# Fitting a minibinder to an Exiguobacterium helix-turn-helix regulator

The site on this Exiguobacterium helix-turn-helix transcriptional regulator posed a mixed chemical problem. A binder had to cover hydrophobic side chains, accommodate the basic residues beside them, and satisfy exposed backbone groups that would otherwise hydrogen-bond to water.

Target sequence: MVSTKNQTLIELRKSLEMNQEEFGNYLGVAKSTVSYWENGGTPSGKRIVDVSRKLGLNFGKYFFGNHVQES

Starting 92-residue minibinder: SEEEIKLVLTIIDIAIFIIEQVNIARNEPDKRKRIRAYKKDARGLESLADYALEQARKTKDPRIKRTLRAIYRLLKRVAREVRREVRRLERQ

Computed backbone of the complex, before any changes:
């Protein structure tokens, strides 16, 4: 299967006017982790929960389902 | 404690969202897209369930522990059912 970029996550980062390193700092993860996720990698449940609690939102919506762009 | 309740609510909120995505995927007419969505959703449910169990082992509050274990069991069951549906679809 062809690797698909996570455009929803990329658009979030760009809406915050951040590069990947800045976004990683914002999320509490390494730049390489941001790159992995933006290139179609799926975070662990622990990562999703940790980021969700840090940001006060449901971070899982950027990774699951066919309708992640509905906001 | 308030923090442990918030943790449980965060796990539940994420779980509900993924389960909603499973239901949406059920209505996807493209079989290959449906299978892909199901597999991604199942992986998410399994990983979240594992985290819930990890947190259940850490908490000293018996009500929180019991709740996290129930969440674990539910999410594993849903993931198993989703994966069974994937296998059925792949045989068509």

All structures and outcomes here were computed, and none was confirmed by experiment.

In the starting model, binder helix 1 ran from the target's Arg53, past Val49, to Phe64. Helix 2 lay alongside, reaching the target through Lys40, Ser47 and Tyr51. Each candidate carried mutations in the binder and was compared with the parent, the best design at that point.

## Both helices around target Phe64 and Val49

Here's what L7M+I18P+R36K did to the binder: it sharply lowered predicted affinity. Binder Leu7 had rested against target Arg53 and Ile18 against target Phe64, while Arg36 had no steady partner. The candidate could not be placed reliably. Proline disrupts helical hydrogen bonding, making it my suspect, although it was never tested alone.

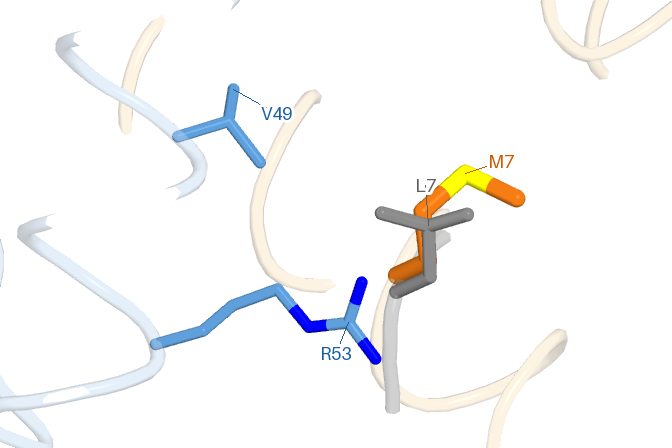
L7M near target Val49 and Arg53, with the old side chain gray, the new one orange and target residues blue. Throughout, dashed lines are the polar contacts of just the one model drawn; the description keeps to bonds found in a majority of the models.

The predicted outcome of D13A+F17V+K40A was a large loss of engagement. Binder Asp13 had made a backbone hydrogen bond with target Asn58, and Phe17 had covered target Gly60, Lys61 and Phe64. Binder Lys40 had bonded to the backbone of target Phe63 while leaning on Phe64. No dependable complex emerged, and with all three side chains shortened together, I could not apportion the blame.

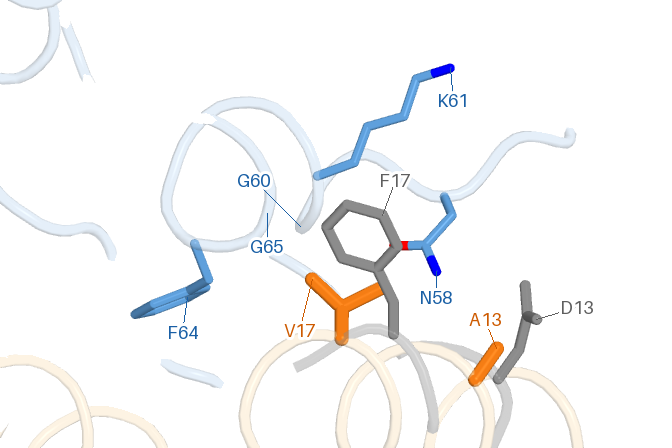
F17V and D13A beside target Asn58, Gly60, Lys61 and Phe64.

With Q21K+K40E+G44D introduced, modelled affinity fell steeply. Binder Gln21, Lys40 and, marginally, Gly44 had all touched target Phe64. The new arrangement was uncertain, but glutamate cannot donate lysine's hydrogen bond, and two carboxylates would plausibly sit badly beside an aromatic ring.

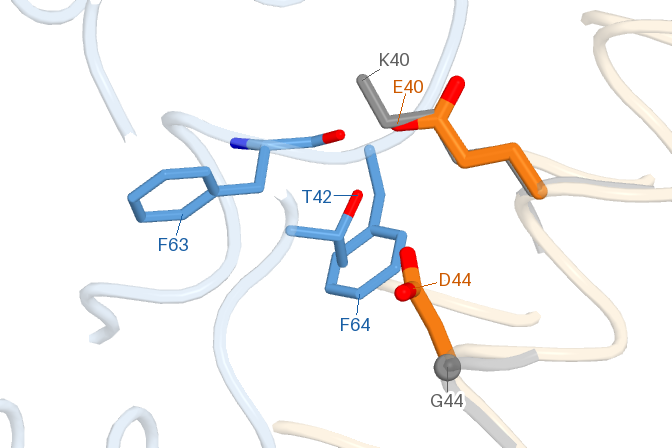
K40E and G44D, laid onto the parent's pose, near target Thr42, Phe63 and Phe64.

L7W+K40V+Y51L lowered predicted affinity. Binder Trp7 met target Val49 instead of Arg53, Val40 kept target Phe64 but lost the bond to Phe63, and Leu51 kept target Lys46 and Val49 but left Gly45. Binder Asp13 and Phe17 also lost their contacts with target Asn58 and Phe64, respectively. Hydrophobic contact apparently did not repay these losses.

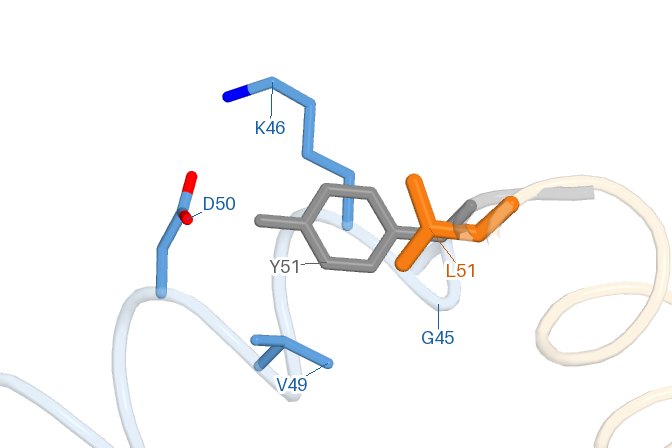
Y51L beside target Gly45, Lys46, Val49 and Asp50.

The result of D13N+I18A+R36Q was a loss in computed binding, with no trustworthy placement. Alanine removed most of the binder side chain that had met target Phe64, and asparagine removed a charge near target Asn58. Either could have mattered, as could the change at binder Arg36, despite its lack of a steady contact.

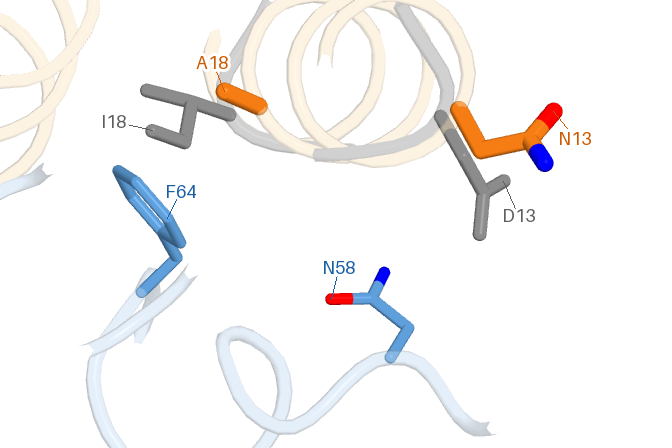
I18A and D13N with target Asn58 and Phe64.

With F17A+D41Y+Y51D in place, expected affinity dropped sharply. The binder lost the rings that had covered target Gly60, Lys61 and Phe64 on one side and Gly45, Lys46 and Val49 on the other. A tyrosine replacing binder Asp41, which had only grazed target Phe64, evidently did not compensate, and no clear binding mode remained.

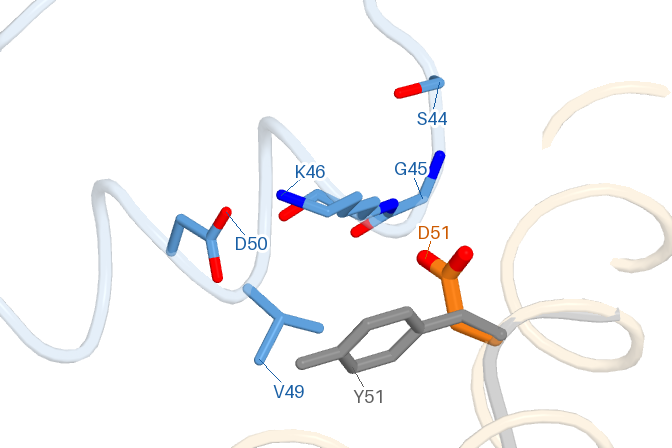
Y51D, laid onto the parent's pose, near target Gly45, Lys46, Val49 and Asp50.

## The periphery and the polar contacts

Here's what I24K did: it raised predicted affinity, and this candidate became the parent. Neither isoleucine nor lysine held a steady target contact at this stage, so the contacts did not explain the gain.

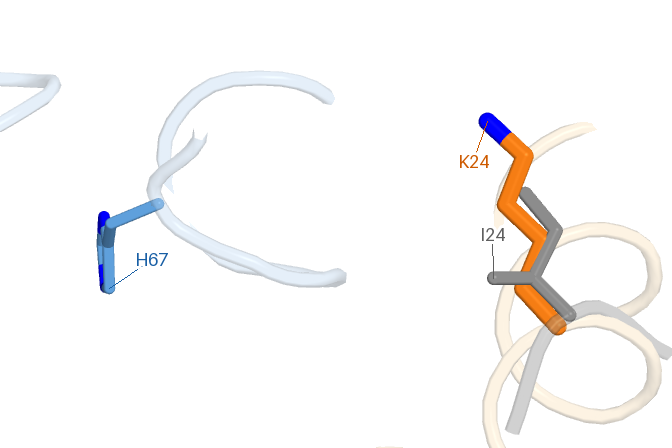
I24K with target His67.

For E3M+L7F+T10L, the modelled outcome was a large loss. Binder Glu3 had formed a salt bridge with target Arg53, while binder Leu7 and Thr10 lay against that arginine, Thr10 also touching target Val49. The candidate had no reliable pose. Removing the countercharge while adding bulk may have spoiled the fit.

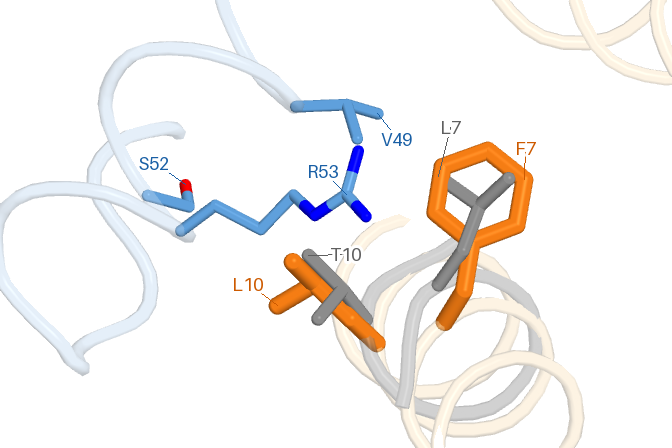
T10L and L7F beside target Val49, Ser52 and Arg53.

With K33R introduced, predicted affinity held about steady, and the parent was kept. The swap preserved the positive charge, and neither side chain consistently reached the target.

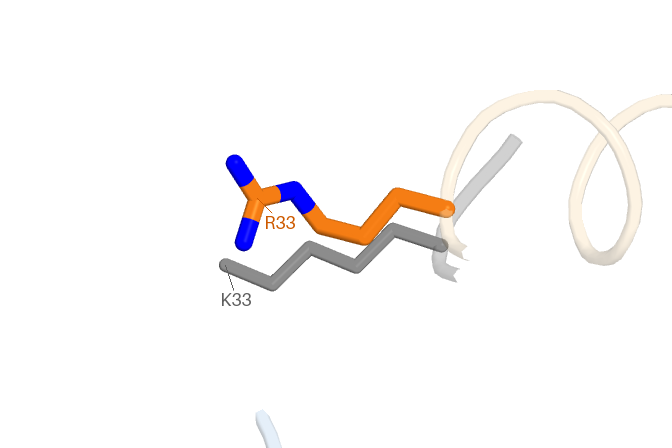
K33R, with no target residue close enough to draw.

D13Y+S47D+Y51E greatly weakened computed binding. Binder Asp13 had bonded to target Asn58, Ser47 had touched target Ser44 and bonded to the Gly45 backbone, and Tyr51 had covered target Gly45, Lys46 and Val49. No convincing complex formed. I suspect that carboxylates were costly to bury on this patch, even with a lysine nearby.

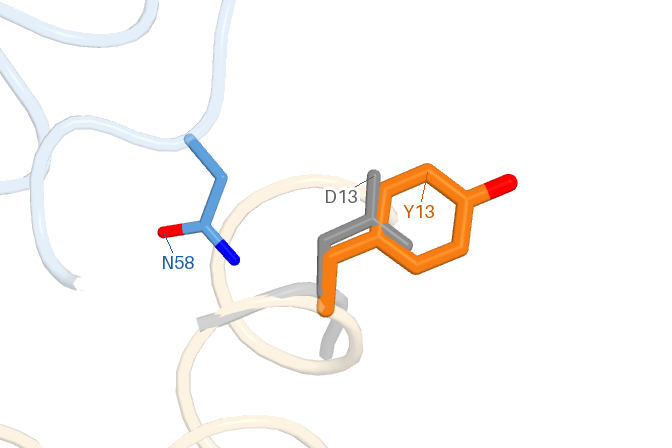
D13Y, laid onto the parent's pose, beside target Asn58.

The outcome of R57E was essentially no change in predicted engagement, and it was not carried forward. Binder position 57 had no steady target contact with either charge, which probably explained its tolerance.

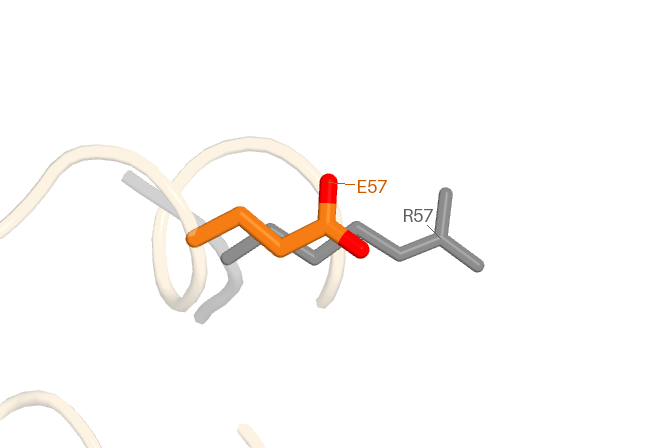
R57E, with no target residue near enough to show.

## Helix 1 against the target's Phe64 loop

With Q21W+D41R+L48F introduced, modelled affinity fell a long way. Binder Gln21 had lain against target Phe64 and Gly65, while Asp41 skimmed target Phe64 and Leu48 brushed target Gly45 and Val49. All three replacements were larger, suggesting crowding, though the pose was too uncertain to show it.

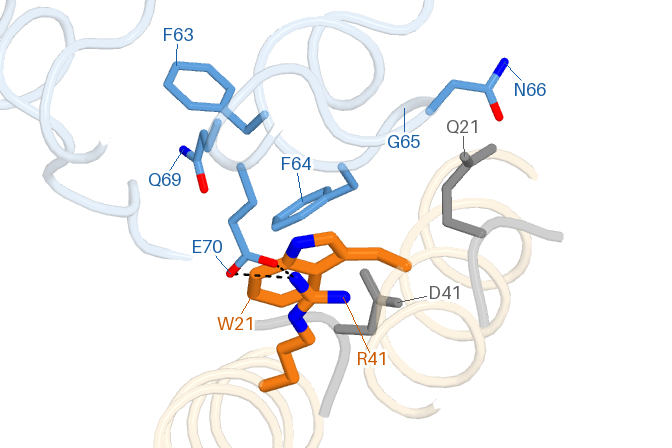
Q21W and D41R near target Phe63, Phe64, Gly65 and Gln69.

Here's what I18L+Q21N+T59S did: it lowered expected affinity. Binder Leu18 still met target Phe64, Asn21 still met target Phe64 and Gly65, and binder loop position 59 still had no steady partner. The unchanged contacts left the loss unexplained.

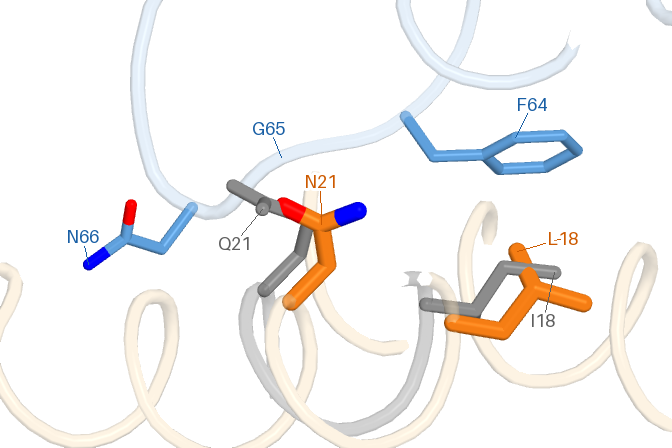
Q21N and I18L beside target Phe64, Gly65 and Asn66.

The outcome of I14V+F17V+Y38F was an improvement in predicted binding, and all three joined Lys24 in the parent. Binder Val14 kept target Ile48 but released Val49, Val17 kept target Lys61 and Phe64 but released Gly60, and position 38 remained without a steady contact. Binder Ile11 now reached target Val49 and Leu48 settled on target Gly45, while Gln21 left target Gly65.

The smaller side chains may have let the helices reseat, though no single mutation could be credited. F17V had earlier accompanied a large loss, which now seemed to reflect its context, including D13A and K40A.

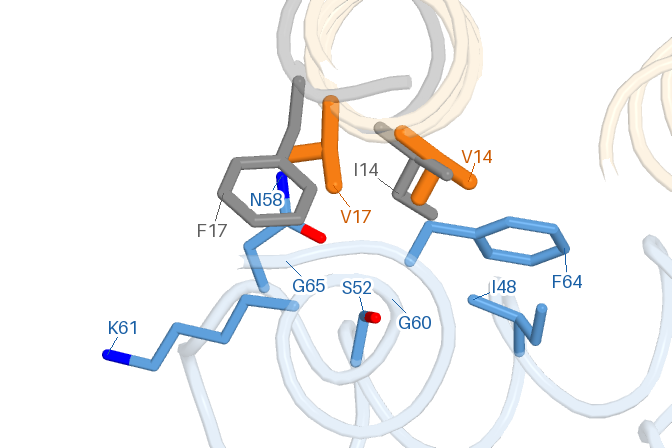
F17V and I14V among target Ile48, Gly60, Lys61 and Phe64.

With Q21A+K31R+K33R introduced, computed affinity rose, and this candidate became the parent. Binder Ala21 retained target Phe64, and Val17 gained target Gly60. Binder position 31 still had no steady partner, while position 33 traded a glancing contact with target Glu70 for one with Gln69. Since K33R alone had been neutral on an earlier parent, a closer fit around alanine seemed the likeliest cause, though it was not isolated.

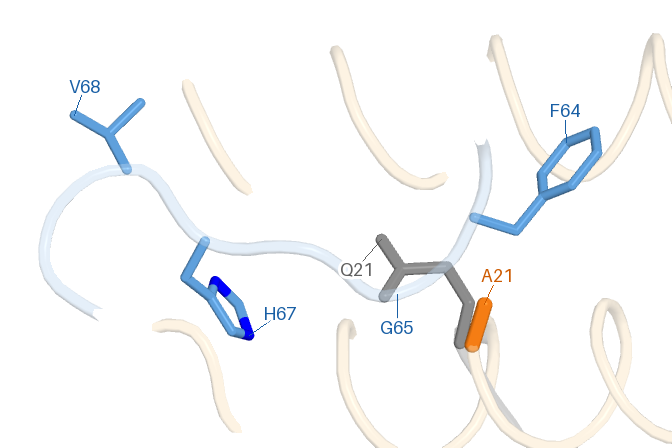
Q21A near target Phe64, Gly65, His67 and Val68.

A21N lowered predicted affinity, so alanine stayed. Binder Asn21 still touched target Phe64, but Val17 lost target Gly60. This single mutation supported the inference that a small, nonpolar residue here helped the neighboring helical turn seat.

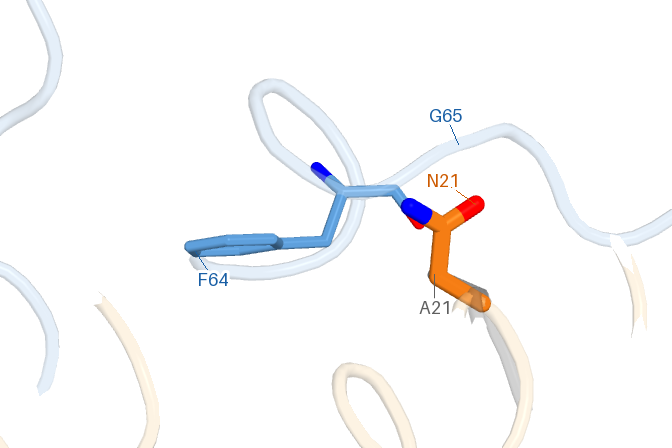
A21N beside target Phe64 and Gly65.

## The interface as a whole

The best design carried I14V+F17V+Q21A+I24K+K31R+K33R+Y38F. Its predicted binding was far better than that of the starting design, and its interface was confidently modelled.

Final sequence: SEEEIKLVLTIIDVAIVIIEAVNKARNEPDRRRRIRAFKKDARGLESLADYALEQARKTKDPRIKRTLRAIYRLLKRVAREVRREVRRLERQ

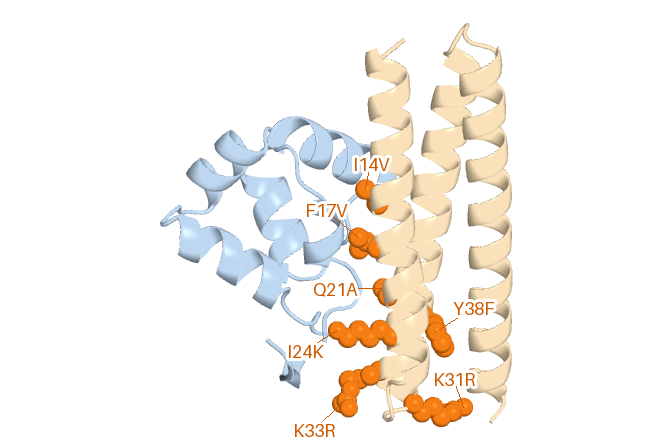
The final complex, with the target pale blue, the binder pale orange and side chains that differ from the start as orange spheres.

The predictions favored compact aliphatic residues along binder helix 1: Ile11 on target Val49, Val14 on target Ile48, Val17 on target Gly60 and Lys61, and Ile18 and Ala21 on target Phe64. Around target Arg53, they favored keeping the binder's acidic Glu3 with Leu7 and Thr10. On helix 2, Leu48 covered target Gly45, and the aromatic Tyr51 covered target Lys46 and Val49.

Hydrogen bonds involving backbone framed this packing. Binder Asp13, Lys40 and Ser47 paired with target Asn58, Phe63 and Gly45, respectively, and in the final model binder Lys24 reached the backbone of target Gly65.

The predictions disfavored asparagine at binder position 21. On the weaker evidence of combined mutations, they also disfavored proline within helix 1, acids at binder positions 40, 44, 47 and 51, extra bulk at 7, 10, 21, 41 and 48, and trading the polar anchors for hydrophobic side chains.